A tyrosine on one strand of the target, YahA, lies in a patch of aromatic side chains bordered by charged ones. The starting nanobody reaches this tyrosine with all three of its CDR loops.

The target sequence is: MTTKEEQKQIAVTILAQLGGRRFMAMTGSKNMLYDANWLRMDLAKNKSGANQLRITLQDNDTYKMEFYRFTLNRKTFDYKITEKANFEGIYADQLQSIFTEVTGMYTSL

The starting nanobody sequence is: QLQLQESGPGLVKPSETLSLTCTVSGGSISNGDYIWSWIRQPPGKGLEWIGHIENSGTTDYNPSLENRVTISVDTSKNQFSLKLSSVTAADTAVYYCARTALDLRSFTTSSYRGQGTLVTVSS

Predicted complex (target, then binder):
Amino acid sequence: MTTKEEQKQIAVTILAQLGGRRFMAMTGSKNMLYDANWLRMDLAKNKSGANQLRITLQDNDTYKMEFYRFTLNRKTFDYKITEKANFEGIYADQLQSIFTEVTGMYTSL
Amino acid sequence: QLQLQESGPGLVKPSETLSLTCTVSGGSISNGDYIWSWIRQPPGKGLEWIGHIENSGTTDYNPSLENRVTISVDTSKNQFSLKLSSVTAADTAVYYCARTALDLRSFTTSSYRGQGTLVTVSS
């Protein structure tokens, strides 16, 4: 069980390891949301077709990265999640390169 | 056991604001895997999505209603609410609140809808 402050610190750390405000400016990623042990963001249009990314700190101190497309059918009131890419066992220094590999967007100059 | 209960006035006058509250019991509204929605069904018509709010406060609204709709969360009361301004007879409907849970382990969603409350817009 993590406290609210611990949850926030996990998310802040993940965002910092991605490059923080520079990452957001370079990639257009926005709407950071956190809960438990993960950070979620909305992605700009990119080659993978994912519109959201969740990065989860796992119990073994590695990350899971889940790129997915989240959609709502407003006529049927159906929310749908479609997996686009999924990585486990990821270390902090791999976060930026995997992001670029999947999305085609650079995280630094 | 999760329960969603809509409450609010059943009769609203034209041009006024429709205000509804959804009380959540048997679960916490503070969960990042949940989306909290309002939907409605006018008499004799299909369901219409009004909008939703996430725990972060991020909202998304039906474009046809977005200028008149506000959805908000009160975590201290475990409630979320709908305000729809400048109502007309066309806003007469059964209004439902709903929770959608996201499961990224299986890439699935599941939704739970309240029983609904009729709101009539009439002079």
């Amino acid at each position: 069980m993590t406290t609210k402050e611990e949850q926030k610190q996990i998310a802040v750390t993940i965002l910092a390891q991605l490059g923080g405000r520079r990452f957001m400016a370079m990639t257009g990623s926005k709407n950071m949301l956190y809960d438990a042990n993960w950070l979620r963001m909305d992605l700009a249009k990119n080659k993978s077709g994912a519109n959201q990314l969740r990065i989860t700190l796992q119990d073994n101190d590695t990350y899971k990265m889940e790129f997915y497309r989240f959609t709502l059918n407003r006529k049927t009131f159906d929310y749908k999640i479609t997996e686009k890419a999924n990585f486990e066992g990821i270390y902090a220094d791999q976060l930026q390169s995997i992001f670029t590999e999947v999305t085609g967007m650079y995280t630094s100059l | 056991q999760l329960q969603l209960q809509e409450s609010g006035p059943g009769l609203v006058k034209p041009s006024e604001t429709l205000s509804l509250t959804c009380t959540v019991s048997g679960g916490s509204i503070s969960n990042g895997d949940y989306i909290w929605s309002w939907i409605r069904q006018p008499p004799g018509k299909g369901l219409e999505w009004i909008g939703h709010i996430e725990n972060s406060g991020t909202t998304d609204y039906n474009p046809s209603l977005e200028n008149r709709v506000t959805i908000s969360v009160d975590t201290s009361k475990n409630q979320f609410s709908l305000k729809l301004s400048s109502v007309t007879a066309a806003d007469t409907a059964v209004y439902y609140c709903a929770r959608t849970a996201l499961d990224l382990r299986s890439f699935t969603t599941s939704s739970y809808r309240g029983q609904g409350t009729l709101v009539t817009v009439s002079s």

All structures here are predicted, and each verdict on binding is computed from them rather than measured. Residues are numbered sequentially along each chain, not by an antibody scheme. The tyrosine is the target's Y79, and its aromatic companions include Y68, F70 and F77. Each round mutates the parent sequence, meaning the best nanobody so far.

Round 1 changes H to W at position 52 in CDR2, where the histidine rests against the target's Y79 and hydrogen-bonds to it. The mutation is predicted to impair binding. Tryptophan only grazes Y79, and the binder's A98 loses touch with target F77, suggesting that the larger ring fits poorly here.

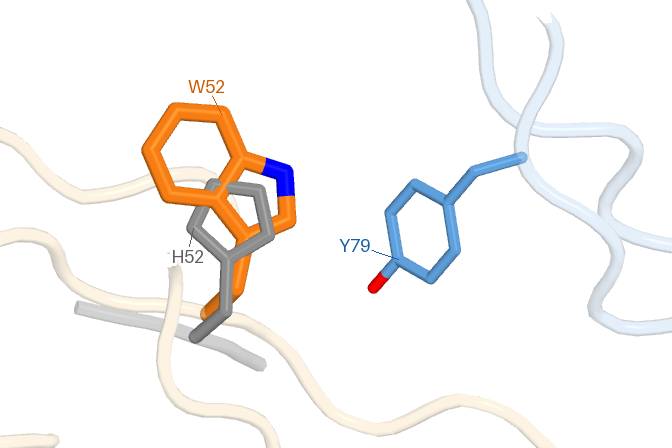
H to W at position 52 is shown beside target Y79, with the old side chain gray, the new one orange and the target blue. In every panel, a dashed line is a polar contact in that particular model; some don't hold up in repeat predictions, and the text doesn't count them.

Round 2 changes T to M at position 109 in CDR3. The threonine hydrogen-bonds to the backbone of target Y79 and lies against Y79 and I81. Predicted affinity is lower. Methionine adds contact with target F70, and binder D33 gains a salt bridge to target R40, but the backbone bond disappears and binder S37, I39 and A98 all part from target F77. Those losses probably outweigh the gains.

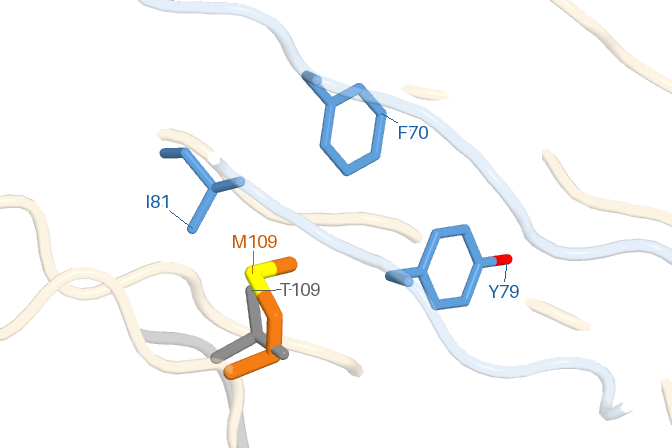
T to M at position 109 is shown with target F70, Y79 and I81.

In round 3 the mutation is G to A at position 32, a CDR1 glycine whose backbone hydrogen-bonds to target D35. Predicted affinity is essentially unchanged, and the parent sequence stays. Alanine keeps the bond and touches target L33, D35 and W38, so a methyl group seems to fit without adding much.

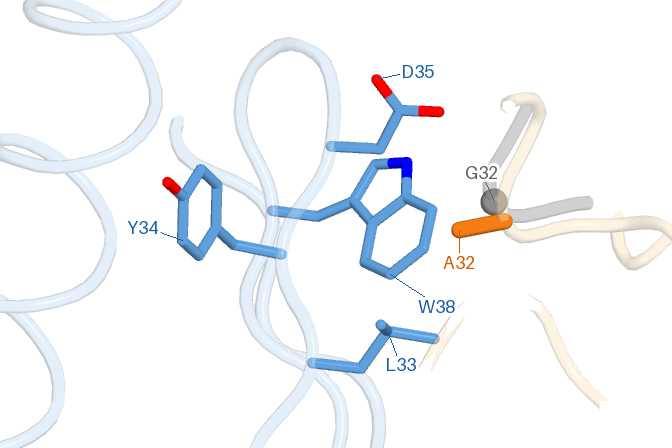
G to A at position 32 is shown with target L33, Y34, D35 and W38.

Round 4 combines G to V at position 32, D to E at position 33 and H to Y at position 52. The old residues supply, respectively, the backbone bond to target D35, a salt bridge to R54 and the contacts with Y79. By the model, this variant is far less likely to bind. No reliable arrangement of the complex emerges, so the loss cannot be traced to one mutation.

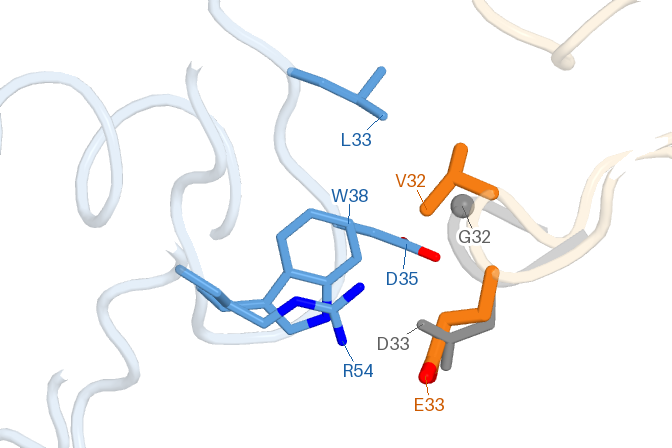
G to V at position 32 and D to E at position 33 are shown with target L33, D35, W38 and R54.

Round 5 changes S to N at position 56 in CDR2, where serine lies against target L33. This is expected to enhance affinity, and the variant becomes the parent sequence. Asparagine keeps the L33 contact and adds a hydrogen bond to the backbone of target M32. Its longer amide side chain probably spans a gap that the serine hydroxyl cannot.

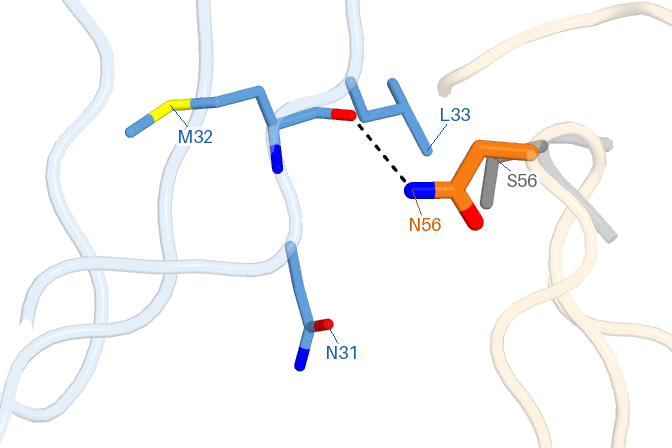
S to N at position 56 is shown with target N31, M32 and L33.

Round 6 brings N to I at position 31, I to V at position 35 and H to L at position 52. The binder's N31 only brushes target D35, its I35 sits against target F70 and Y79, and its H52 bonds to Y79. Predicted affinity is much lower. The model finds no dependable pose. Two of the mutations alter partners of Y79, a plausible cause, although neither is isolated.

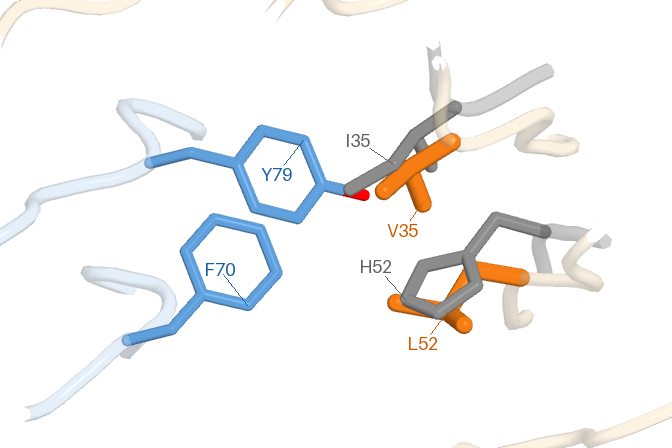
I to V at position 35 and H to L at position 52 are shown with target F70 and Y79.

Round 7 joins G to A at position 32, L to I at position 102 and S to F at position 111. The glycine bonds to target D35, the leucine touches F70 and I81, and the serine has no lasting partner on the target. The set is predicted to impair binding. A32 repeats its earlier contacts, I102 loses target I81, and F111 stays unengaged. Elsewhere, binder N56 gains a bond to the backbone of target N31, while binder L104 leaves target E66. These mixed changes single out no cause.

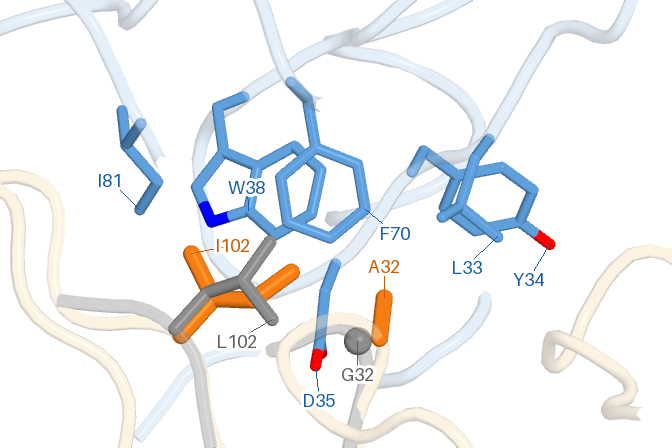
G to A at position 32 and L to I at position 102 are shown with target L33, D35, W38, F70 and I81.

Round 8 tries H to W at position 52 in the parent sequence that now carries N56, again replacing a hydrogen-bonding partner of target Y79. The mutation is expected to reduce affinity sharply. Tryptophan lies against target F70 and Y79 but makes no hydrogen bond, and binder N56 loses its bond to target M32. The bulky ring may disturb the seating of CDR2.

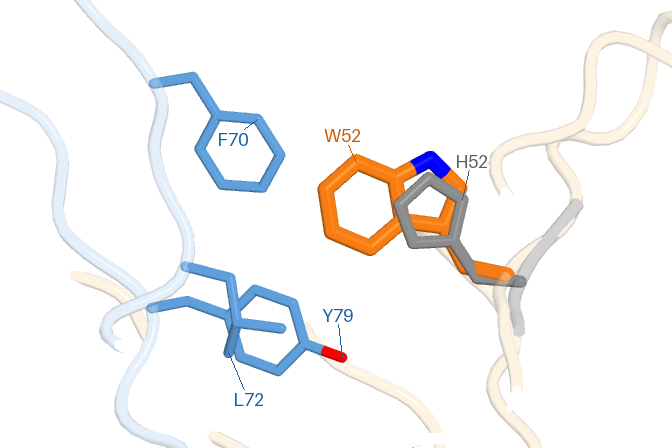
H to W at position 52 is shown with target F70, L72 and Y79.

Round 9 changes F to L at position 107 in CDR3, where the ring rests on target I81 and E83. Predicted affinity is higher, and L107 is carried forward. Leucine touches the same residues, so the contacts do not explain the gain.

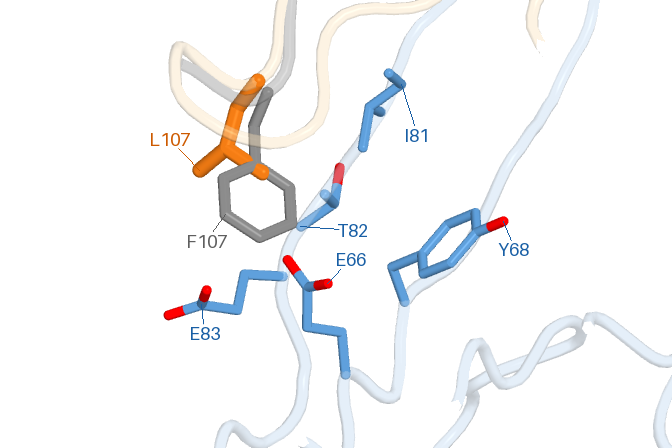
F to L at position 107 is shown with target E66, Y68, I81, T82 and E83.

Round 10 changes L to V at position 107, replacing the leucine that meets target I81 and E83. The model makes this variant less likely to bind. Valine retains only I81, probably because it is too short to reach E83.

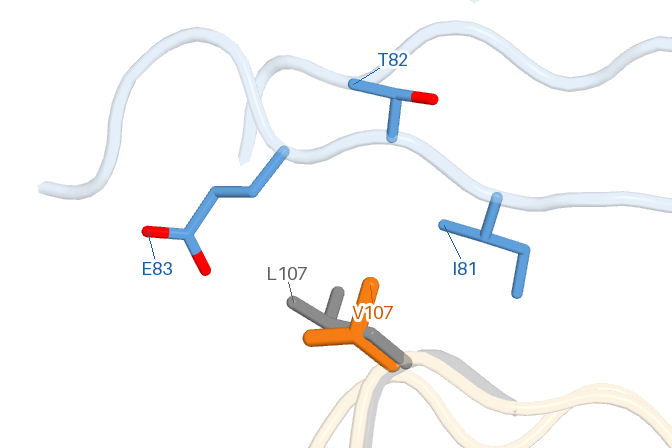
L to V at position 107 is shown with target I81, T82 and E83.

Round 11 combines G to L at position 32, A to M at position 98 and T to M at position 100. The original residues meet target D35, F77 and Y79, respectively. Together the mutations are predicted to impair binding severely. The nanobody cannot be placed with confidence. Each mutation enlarges a small interface residue, so crowding is a reasonable guess.

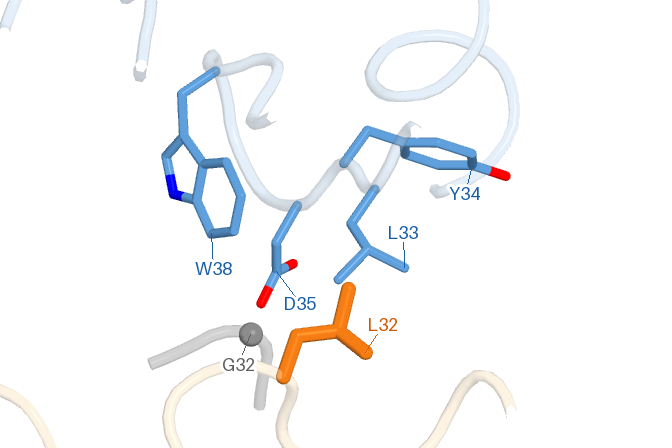
G to L at position 32 is shown with target L33, Y34, D35 and W38.

Round 12 makes the single change L to I at position 102, whose leucine contacts target F70 and I81. Predicted affinity holds about level, and leucine is retained. Isoleucine touches only F70. The I81 contact thus appears dispensable at this position, at least in the present parent sequence.

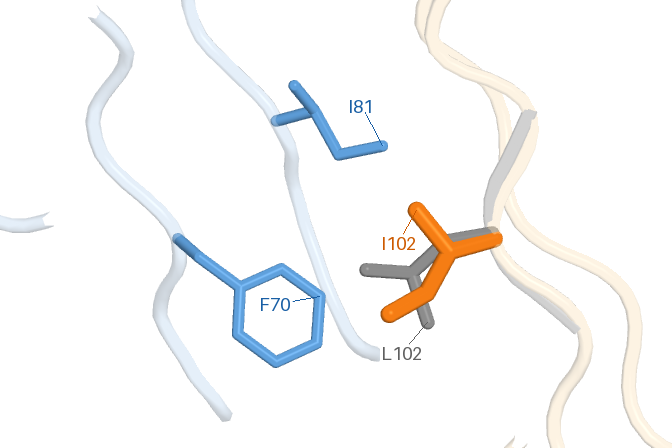
L to I at position 102 is shown with target F70 and I81.

Round 13 changes D to L at position 60 in CDR2, where aspartate forms a salt bridge with target R74. By the model, the variant is about as likely to bind, and it is not adopted. Leucine hardly reaches R74, and binder L104 loses target E66. The salt bridge may be worth little, as is common when water competes for both charges.

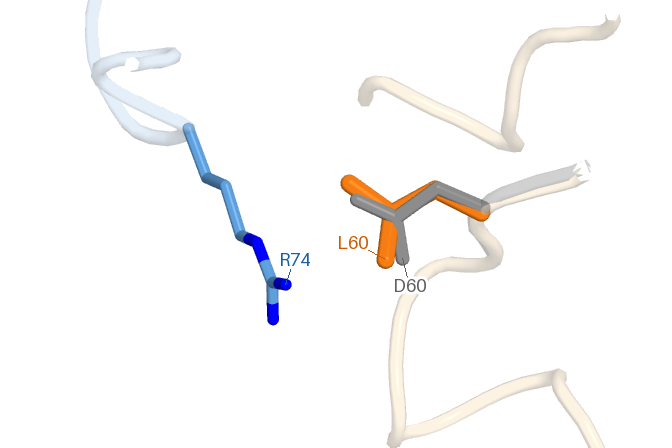
D to L at position 60 is shown with target R74.

In round 14 the mutation is H to D at position 52, where the histidine both leans on target Y79 and bonds to it. This is expected to reduce affinity. Aspartate keeps a hydrogen bond but gives up the packing, and binder D60 loses its salt bridge to target R74. Taken with the tryptophan results, this suggests that the position needs a compact ring as well as a polar atom.

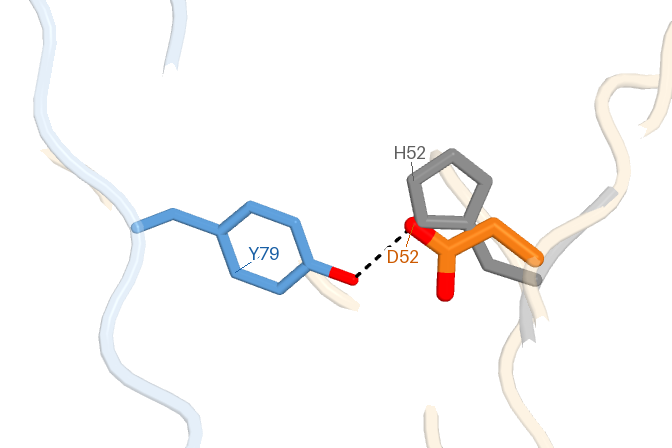
H to D at position 52 is shown with target Y79.

Round 15 brings together H to W at position 52, L to H at position 107 and T to V at position 109. In the parent sequence, H52 and T109 hydrogen-bond to target Y79, while L107 covers target I81 and E83. Predicted affinity is far lower. H107 bonds to E83 but leaves I81. W52 and V109 still touch Y79 without bonding to it, and target F77 loses binder S37, I39 and A98. A looser hold on these two aromatics is a likely reason, though the mutations' shares are unknown.

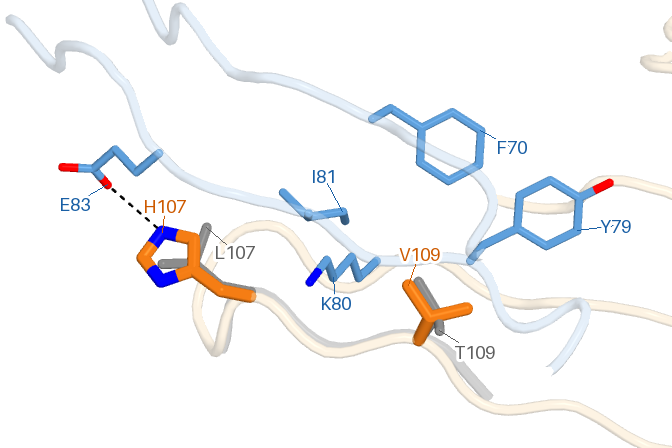
T to V at position 109 and L to H at position 107 are shown with target F70, Y79, K80, I81 and E83.

Round 16 combines S to V at position 37, T to Q at position 58 and T to Y at position 108. The serine touches target F77 and hydrogen-bonds to Y79, whereas the threonines only skim target N31 and I81, respectively. The model rates this variant much less likely to bind. It yields no trustworthy pose. Valine lacks the hydroxyl that serine offers Y79, which may matter, but the other mutations cannot be excluded.

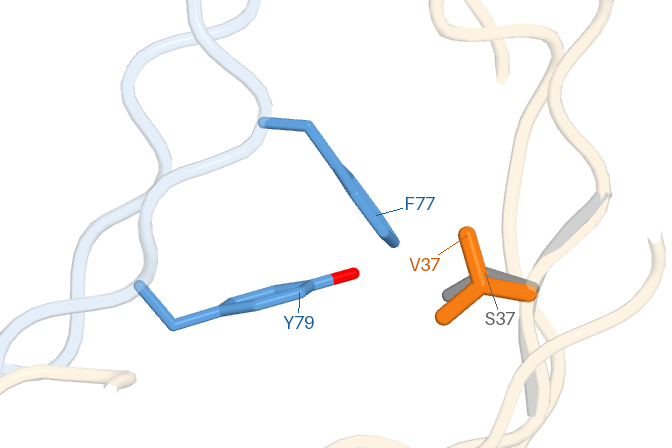
S to V at position 37 is shown with target F77 and Y79, with the variant laid onto the earlier design's pose.

Round 17 combines N to V at position 55, L to W at position 107 and T to V at position 108. The asparagine and threonine make only glancing contact with target L33 and I81, respectively, while the leucine rests on I81 and E83. The combination is predicted to improve binding, and all three mutations enter the parent sequence. W107 spreads across target Y68, I81, T82 and E83, and both valines remain marginal. Binder W49 gains a hydrogen bond to target Y79, while binder L104 leaves I81. The broad indole is a plausible contributor, but this round cannot separate it from the valines.

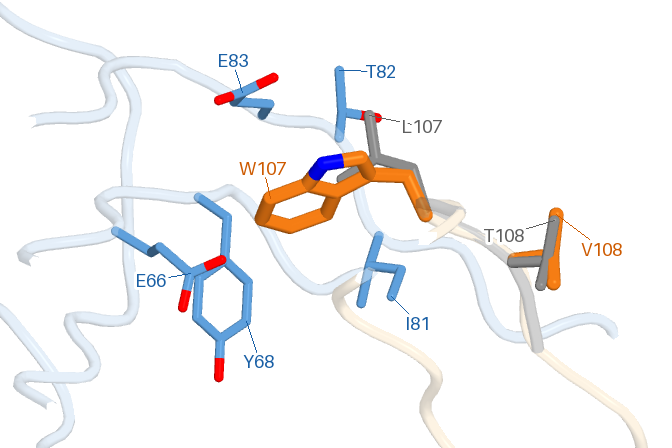
L to W at position 107 and T to V at position 108 are shown with target E66, Y68, I81, T82 and E83.

Round 18 changes W to Y at position 107, where the indole spans target Y68, I81, T82 and E83. Predicted affinity is lower. Tyrosine keeps only I81 and E83, and binder W49 loses its bond to target Y79, although binder L104 regains I81. Since leucine also outranks phenylalanine here, shape and coverage probably matter more than aromatic character alone.

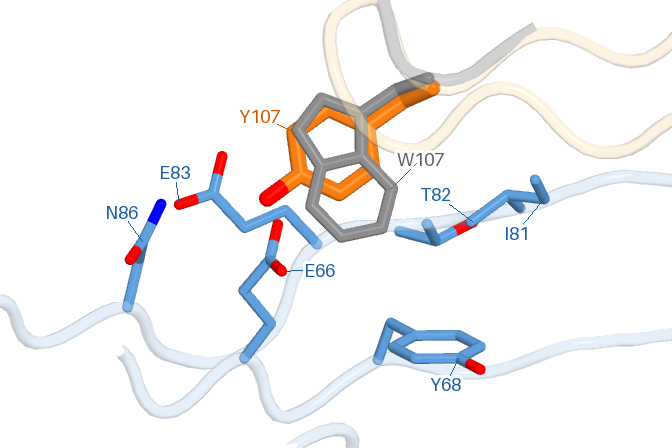
W to Y at position 107 is shown with target E66, Y68, I81, T82, E83 and N86.

Round 19 changes N to H at position 31 in CDR1, where asparagine scarcely meets target D35. No appreciable change in affinity is predicted, and the parent sequence stands. Histidine is just as peripheral, which probably explains the indifference.

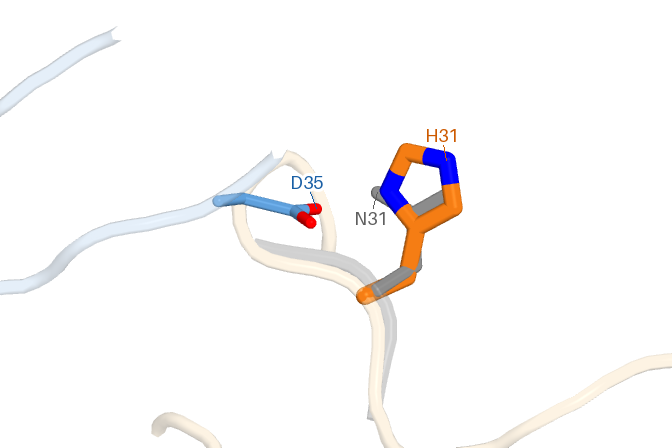
N to H at position 31 is shown with target D35.

The best design overall comes from round 17 and differs from the start by V55, N56, W107 and V108. Its predicted affinity is far higher than that of the starting nanobody, and its interface is modelled with confidence.

Its sequence is: QLQLQESGPGLVKPSETLSLTCTVSGGSISNGDYIWSWIRQPPGKGLEWIGHIEVNGTTDYNPSLENRVTISVDTSKNQFSLKLSSVTAADTAVYYCARTALDLRSWVTSSYRGQGTLVTVSS

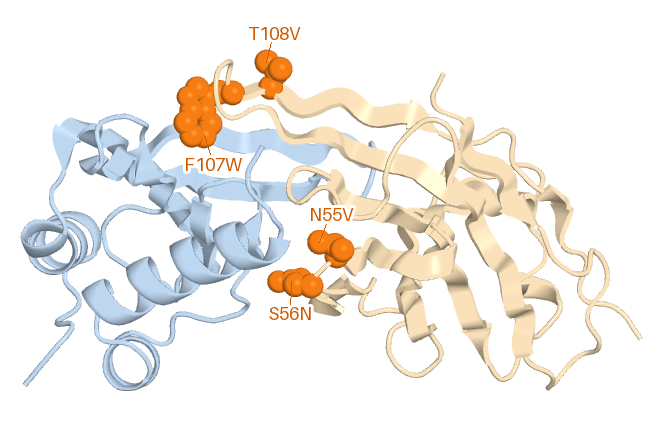
The whole final complex is shown with the target pale blue, the binder pale orange and the side chains that differ from the start as orange spheres.

The predictions favor a binder that surrounds the target's Y79 with close packing and hydrogen bonds. On the binder, that means a compact, polar histidine at position 52 and a threonine at position 109 to reach the target backbone. Binder S37 and W49 also bond to Y79 and, with I39 and A98, hold target F77, though none of these is tested alone. Around this core, the model prefers an asparagine at position 56 for the backbone of target M32, and a broad tryptophan at position 107, in the company of V55 and V108, to cover target Y68 and I81 through E83.

Binder positions 31, 32, 60 and 102 each tolerate the single mutation tried there. The predictions disfavor tryptophan or aspartate at position 52, trading the hydroxyl at position 109 for hydrophobic bulk, valine or tyrosine at position 107, and enlarging several small interface residues at once. In these models, extra nonpolar contact does not make up for a lost hydrogen bond from position 52 or 109 to the target's Y79.